Designing a minibinder against a bacterial DUF433 domain-containing protein

The surface that the binder covers on this DUF433 domain-containing protein is mostly helical, with nonpolar side chains interspersed among polar ones and a few neighbouring loop residues.

Target sequence: MLGFDRITFDPRIMAGQACIRGMRVPVSLILNLVANGKTVAEIIEDYPYLEPEDIQQSLMYAAWLAREQVYPIVGEKAG

Starting binder, 90 residues: SKLKFIISIVIALAGLNAENPKFRELYEEAKKLANSNLSDREKMDKALEILKKLLKVAKKEKDISESWKEMYIEVAEILIEEVEKLKAAQ

Predicted structure:
């Protein structure tokens, strides 16, 4: 993705789902945590290897997905 | 659905700074919207209201960095456009 230097797509990591900086941390995990009411501070407390910009890029990536109107291969099962 | 996905992003966007009362209020509004029995059209109208308020609050907020402001502005503007497209397609 253009401008998303913290989001990686490696077929050996979670089947090529969008993940954070080559870690087995999918963008979908971050989106779920925030949607369930976790603040940035709480997320980093539980996942200290994450940085605030990882969370920023995850949100921007999700918005970009909504504009693309297709969600099937990025961090998600076909469906 | 696309509308459900958009609303989940709105919840996440507001929730990131829910320690701030203005963001917390919008977070609670977005959660109520997601769990509501409103029609899709009513949900689209309310989502636009929440997104426009988020955009305004983020632009005025002095205690967040420029990168956070850029994130809020970009995400909110994309989602506003997408909800307007959904309304036009009804």
């Amino acid at each position: 993705m253009l401008g998303f230097d913290r989001i990686t797509f490696d077929p050996r990591i979670m089947a090529g789902q969008a993940c954070i900086r080559g870690m087995r941390v999918p963008v979908s995990l971050i989106l779920n945590l925030v949607a369930n009411g976790k603040t940035v501070a709480e997320i980093i407390e539980d996942y200290p290897y994450l940085e605030p910009e990882d969370i920023q890029q995850s949100l921007m990536y999700a918005a970009w997905l909504a504009r693309e109107q297709v969600y099937p291969i990025v961090g998600e099962k076909a469906g | 659905s696309k509308l459900k996905f958009i609303i989940s992003i709105v919840i996440a966007l507001a929730g990131l700074n829910a320690e701030n009362p203005k963001f917390r209020e919008l977070y609670e509004e977005a959660k109520k919207l997601a769990n509501s029995n409103l029609s899709d059209r009513e949900k689209m109208d309310k989502a636009l209201e929440i997104l426009k308020k988020l955009l305004k609050v983020a632009k005025k907020e002095k205690d967040i960095s420029e990168s956070w402001k850029e994130m809020y502005i970009e995400v909110a503007e994309i989602l506003i456009e997408e909800v307007e497209k959904l309304k036009a397609a009804q």

Binder helix 1 lies across target Val34, Ala35 and Ala62, helix 4 follows the target from Pro52 to Arg67, and helix 2 reaches target Gly37. All structures and outcomes here are computed rather than measured, so real binding may differ. Each variant makes one change to the incumbent, the best binder so far.

1. Q: Is the binder predicted to attach better after changing Leu16 to Ile? A: No, about as before. In helix 1, leucine rests against target Val34, Val40, Ile55 and Leu59. Isoleucine keeps all but Ile55, which binder Trp68 now touches. The two equally sized, branched side chains seem to serve similarly, and the incumbent stays.

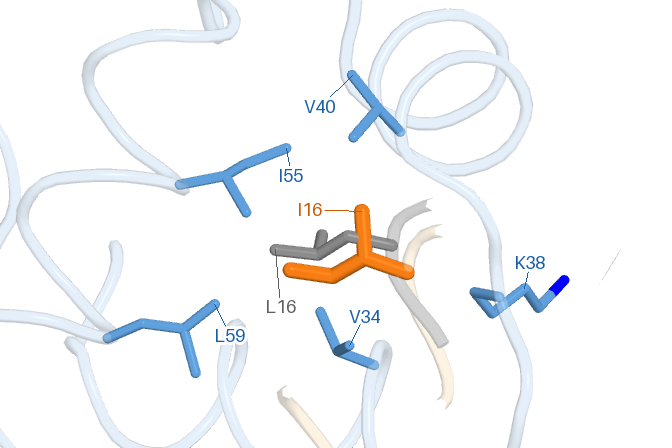
Binder Leu16 (gray) to Ile (orange), with target Val34, Val40, Ile55 and Leu59 in blue. Only one of the repeated predictions is pictured each time, with dashes for its possible hydrogen bonds; only those that persist from model to model count as bonds in the text.

2. Q: Which way does predicted binding move with Ile9 to Val? A: Nowhere; it stays flat. This helix 1 residue meets target Ala62 in either form, suggesting that isoleucine's extra carbon adds little. The change is not kept.

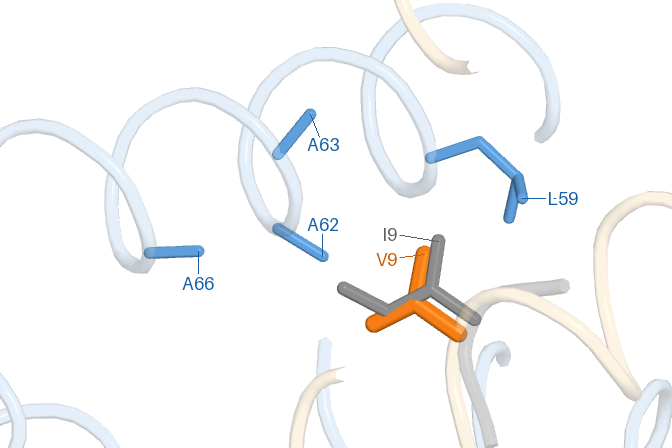
Binder Ile9 to Val, with target Leu59, Ala62, Ala63 and Ala66.

3. Q: What impact does Phe5 to Trp have on modelled binding strength? A: It is essentially unaffected. Phenylalanine in helix 1 lies against target Ala62, Ala66 and Tyr71. The larger tryptophan trades Tyr71 for target Leu31 and adds a hydrogen bond to the Ala62 backbone. The gains and the loss may cancel, and Phe5 stays.

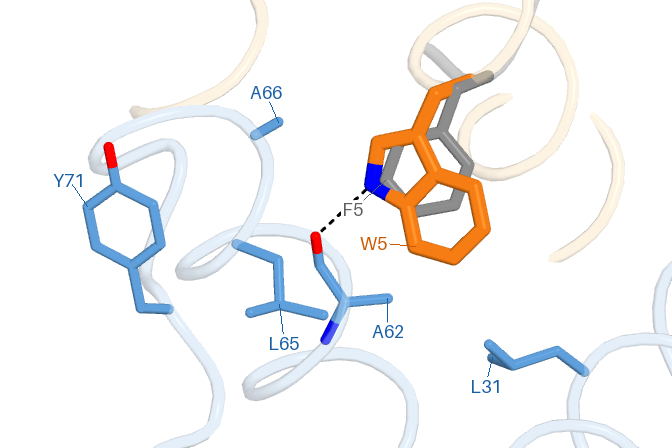
Binder Phe5 to Trp, with target Leu31, Ala62, Ala66 and Tyr71.

4. Q: True or false: Met71 to Ser boosts predicted affinity? A: False; it falls sharply. Methionine extends from helix 4 over target Gln56 and Met60. Serine hydrogen-bonds to Gln56 but no longer reaches Met60, and binder Ser67 loses its own bond to Gln56. A small polar group probably cannot replace the nonpolar cover that methionine provides. Met71 stays.

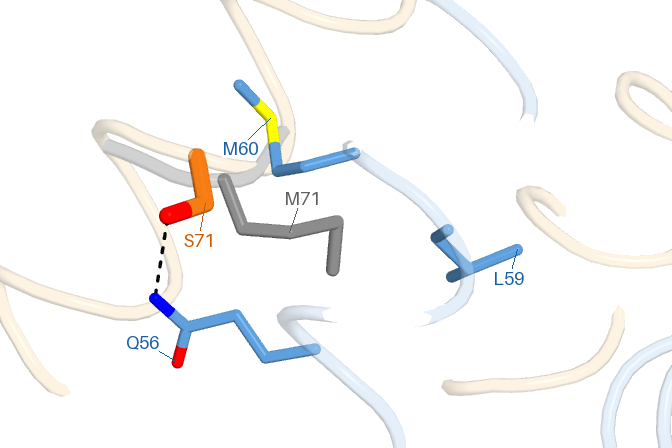
Binder Met71 to Ser, with target Gln56, Leu59 and Met60.

5. Q: Does Met71 to Leu improve or worsen computed binding? A: It worsens it. Leucine still touches target Gln56 and Met60, and binder Glu74 gains contact with Met60, so the contacts do not explain the drop. Perhaps flexible, unbranched methionine fits this surface more comfortably. The incumbent stands.

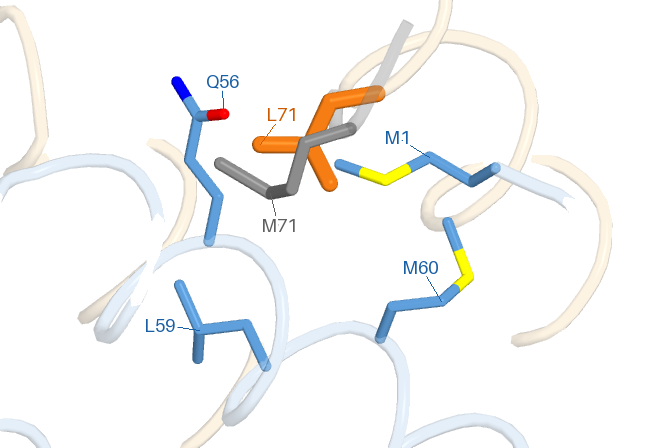
Binder Met71 to Leu, with target Met1, Gln56, Leu59 and Met60.

6. Q: After Ile11 to Lys, is the binder expected to attach better? A: No, much as before. Lysine preserves this helix 1 position's contact with target Ala35 and adds a hydrogen bond to its backbone. Its long carbon stem can plausibly stand in for isoleucine, but the new bond brings no evident advantage. Ile11 remains.

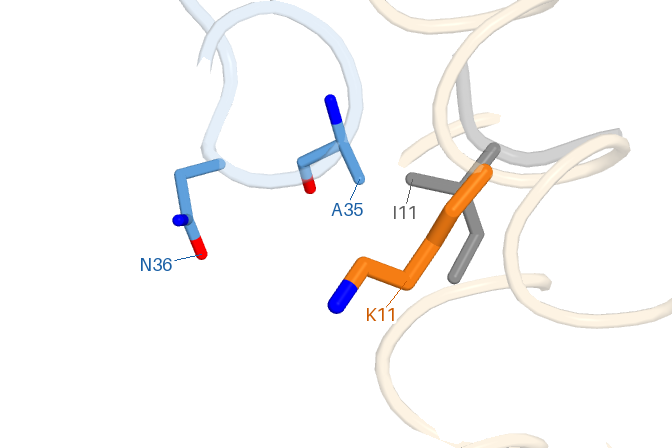
Binder Ile11 to Lys, with target Ala35 and Asn36.

7. Q: In which direction does modelled binding go with Tyr27 to Phe? A: It stays level. Removing the hydroxyl from this helix 2 residue removes its hydrogen bond to the backbone of target Gly37, while the ring still leans on that glycine. The bond therefore appears dispensable. The incumbent keeps tyrosine.

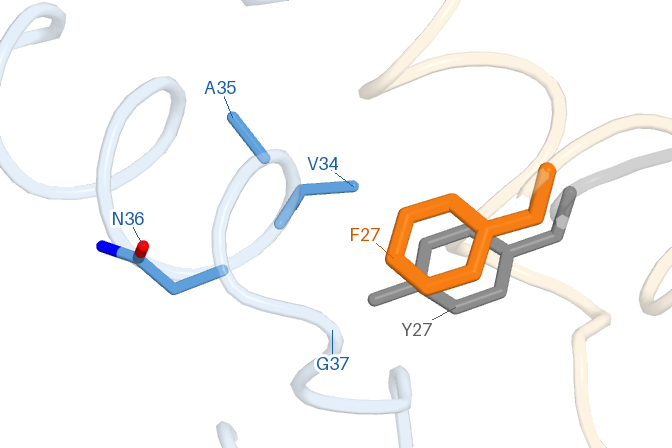
Binder Tyr27 to Phe, with target Ala35, Asn36 and Gly37.

8. Q: How does Glu19 to Thr affect predicted binding strength? A: It has no clear effect. This loop position only grazes target Thr39 with either side chain, which may be why shortening it and removing its charge matter so little. The change is set aside.

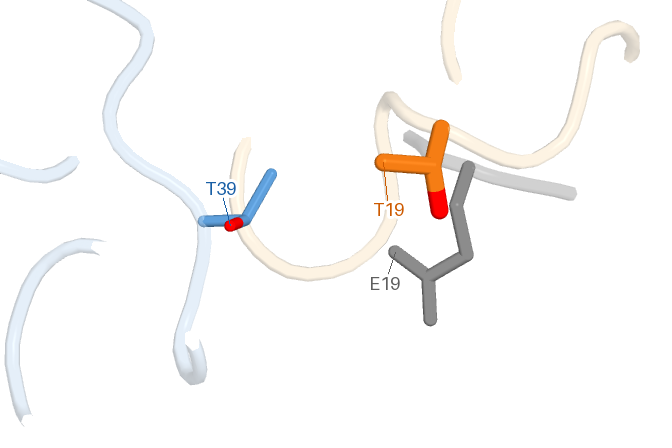
Binder Glu19 to Thr, with target Thr39.

9. Q: True or false: Ala12 to Thr raises computed affinity? A: False; it stays level. Alanine in helix 1 touches target Val34. Threonine also reaches target Leu31 and Leu59 and hydrogen-bonds to the Leu31 backbone. Among other shifts, binder Phe5 loses target Tyr71 and binder Tyr27 stops resting on target Gly37, possibly offsetting the gains. Ala12 stays.

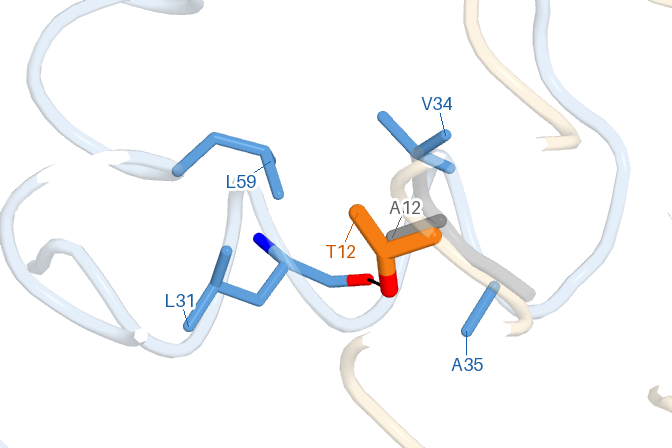
Binder Ala12 to Thr, with target Leu31, Val34, Ala35 and Leu59.

10. Q: Does Ser8 to Asn help or harm predicted binding? A: Neither; it looks neutral. Both small polar residues sit on helix 1 with only a glancing approach to target Ala35. No new contact forms, and the incumbent is unchanged.

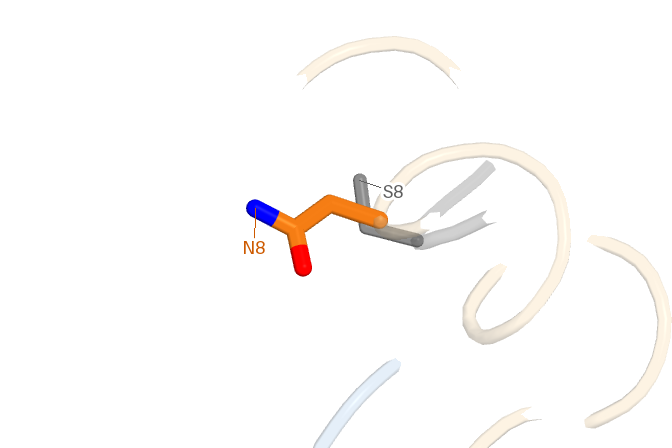
Binder Ser8 to Asn, with no target residue near enough to be drawn.

11. Q: Is the binder predicted to attach better after Gly15 to Ala? A: Yes, it attaches better in the model. Glycine in helix 1 only skims target Lys38 and Thr39, whereas alanine sets a methyl group against target Val34. Binder Trp68 also gains target Ile55, while binder Tyr27 no longer leans on target Gly37. The added nonpolar contact and alanine's stronger preference for helices could both contribute. This variant becomes the incumbent, carrying Ala15 forward.

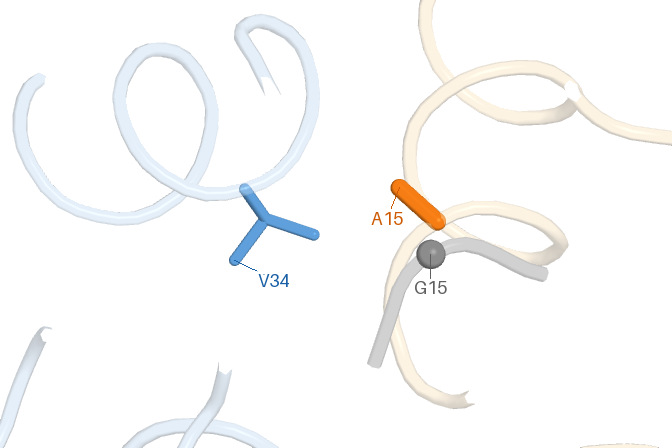
Binder Gly15 to Ala, with target Val34.

12. Q: Which way does computed binding move with Tyr27 to Thr? A: Downward. In the incumbent, tyrosine hydrogen-bonds to the backbone of target Ala35, but threonine makes no lasting contact. Since phenylalanine is tolerated in variant 7, the likely loss is the reach and bulk of the ring, more than the bond. Tyr27 stays.

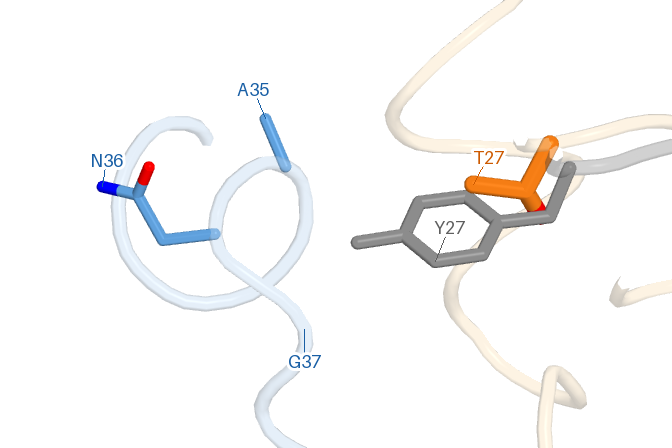
Binder Tyr27 to Thr, with target Ala35, Asn36 and Gly37.

13. Q: What does Trp68 to Thr do to modelled binding strength? A: It decreases greatly. Tryptophan in helix 4 spreads across target Val40, Pro52, Ile55 and Gln56. Threonine offers only a hydrogen bond to Gln56. Binder Ser67 also loses its bond to that residue, and binder Val75 loses target Leu59. This largely nonpolar patch seems to need a broad side chain, and Trp68 is retained.

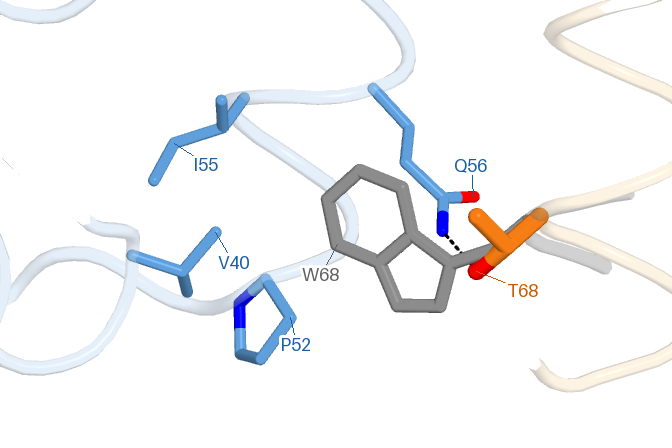
Binder Trp68 to Thr, with target Val40, Pro52, Ile55 and Gln56.

14. Q: True or false: Glu82 to Tyr would boost expected affinity? A: False; it drops steeply. Glutamate, late in helix 4, lies against target Ala66 and Arg67. Tyrosine keeps both, adds target Val70 and hydrogen-bonds to the Ala66 backbone, while binder Lys2 loses its bond to that backbone. Losing that bond, or the negative charge near the arginine, may outweigh the additions. Glu82 stays.

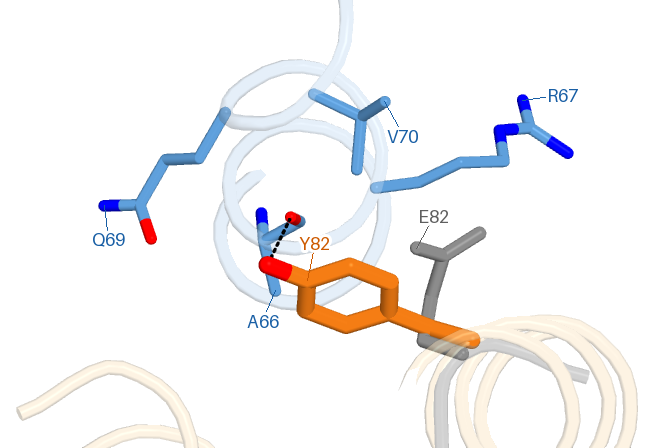
Binder Glu82 to Tyr, with target Ala66, Arg67, Gln69 and Val70.

15. Q: Can you tell whether Leu79 to Ala improves or worsens predicted binding? A: It worsens it. Leucine reaches from helix 4 to target Ala63, and alanine has no stable contact with the target. With so small a side chain on the target's side, the binder probably has to supply the bulk that closes the gap. Leu79 remains.

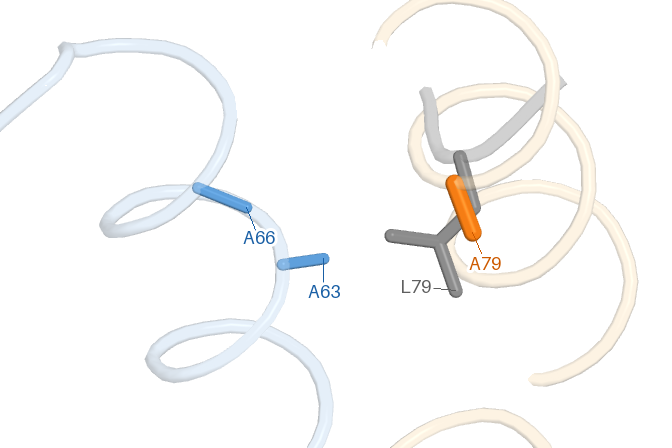
Binder Leu79 to Ala, with target Ala63 and Ala66.

16. Q: Does the modelled binder attach better after Ala12 to Tyr? A: No, less well. Alanine in the incumbent touches target Val34 and Ala35, and tyrosine adds target Leu31 and Leu59. However, binder Ile11, Ala15 and Val75 lose target Ala35, Val34 and Leu59, respectively. The site appears to have room for threonine, while a large ring may push its neighbours away. Ala12 stays.

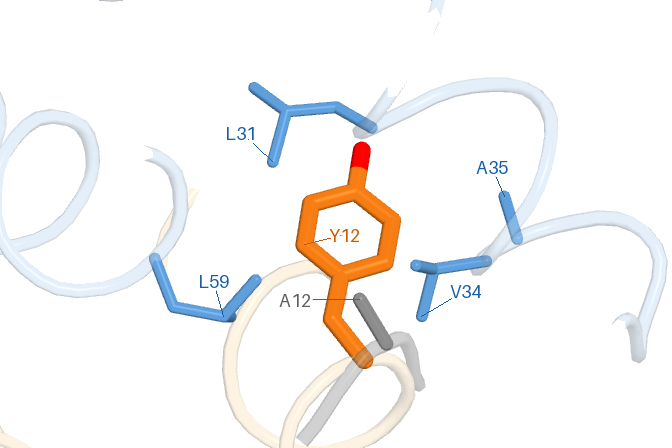
Binder Ala12 to Tyr, with target Leu31, Val34, Ala35 and Leu59.

17. Q: Where does predicted binding go with Glu82 to Met? A: Downward. Methionine keeps target Ala66 and Arg67 and adds Val70, and binder Lys85 gains target Tyr71. Yet binder Lys2 again loses its bond to target Ala66, and binder Phe5 loses target Ala62. Both replacements at position 82 remove the charge and disturb Lys2, so these possible causes cannot be separated. The incumbent stands.

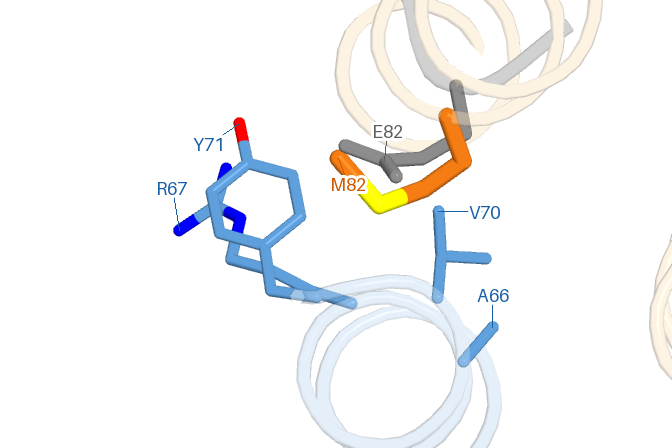
Binder Glu82 to Met, with target Ala66, Arg67, Val70 and Tyr71.

18. Q: What impact does Ser8 to His have on computed binding strength? A: It increases. Serine hardly meets target Ala35, whereas histidine settles against target Asn32 and hydrogen-bonds to it. The gain comes despite the loss of a salt bridge between binder Glu81 and target Arg67. The polar ring seems to span a distance that serine, and asparagine in variant 10, do not. This variant becomes the incumbent, with His8 joining Ala15.

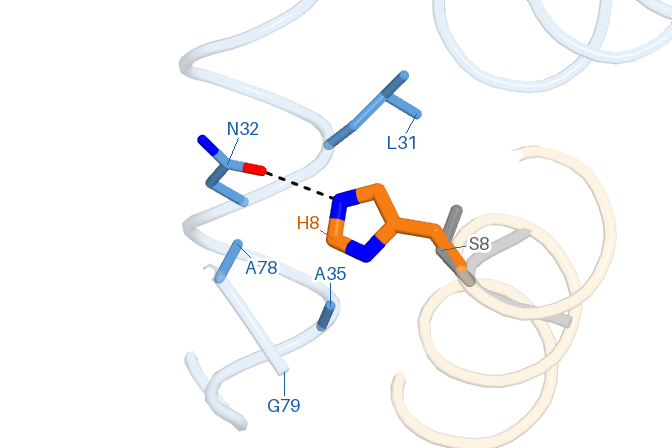
Binder Ser8 to His, with target Leu31, Asn32 and Ala35.

19. Q: True or false: Leu16 to Met lifts predicted affinity? A: False; it falls a long way. Both side chains touch target Val34 and Leu59, so the contacts leave the result unexplained. Given that isoleucine is tolerated in the starting binder, a compact, branched shape may matter here. Leu16 stays.

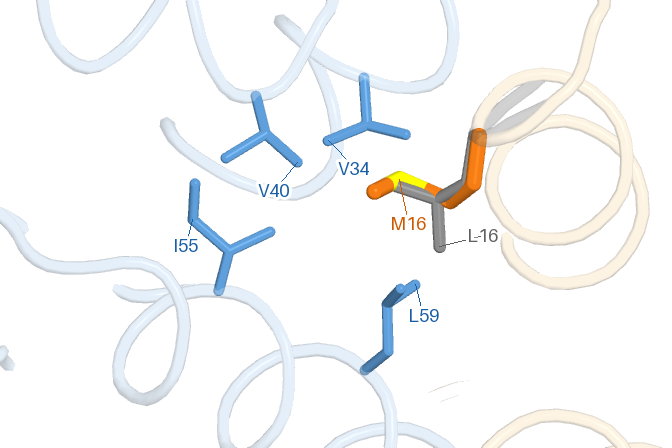
Binder Leu16 to Met, with target Val34, Val40, Ile55 and Leu59.

The best design overall is variant 18, which combines Gly15 to Ala with Ser8 to His. It is predicted to bind far better than the starting binder, and its interface is modelled with confidence.

Final sequence: SKLKFIIHIVIALAALNAENPKFRELYEEAKKLANSNLSDREKMDKALEILKKLLKVAKKEKDISESWKEMYIEVAEILIEEVEKLKAAQ

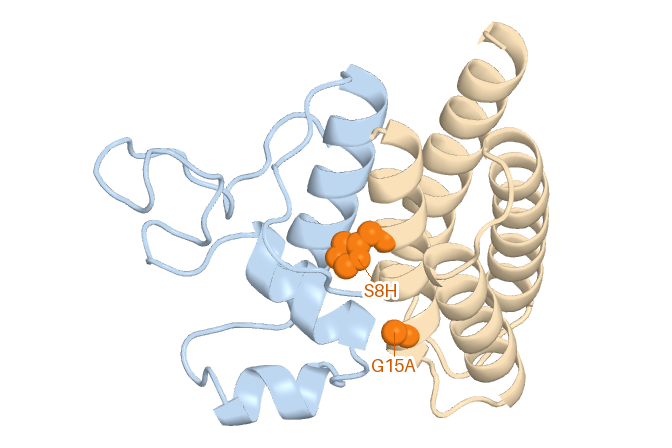
The final complex, with the target pale blue, the binder pale orange, and the changed binder side chains His8 and Ala15 as orange spheres.

Against this target, the predictions favor a mostly nonpolar face built from binder helices 1 and 4. On helix 4, they favor a broad ring at Trp68 over target Val40, Pro52 and Ile55, flexible Met71 over target Gln56 and Met60, and the reach of Leu79 toward target Ala63. Binder Glu82 suits the spot beside target Arg67 better than either uncharged replacement.

On helix 1, the preference is for small side chains at positions 12 and 15 against target Val34, with alanine ahead of glycine at 15, and for a branched nonpolar residue at 16. Binder His8 supplies a polar partner for target Asn32, and helix 2 is best served by an aromatic ring at 27. Binder positions 5, 9, 11 and 19 accept the alternatives tried.

The predictions argue against shrinking binder positions 27, 68, 71 or 79, crowding position 12, or treating leucine and methionine as interchangeable at 16 and 71. They also caution against adding contacts at one position when this costs the neighbouring residues theirs.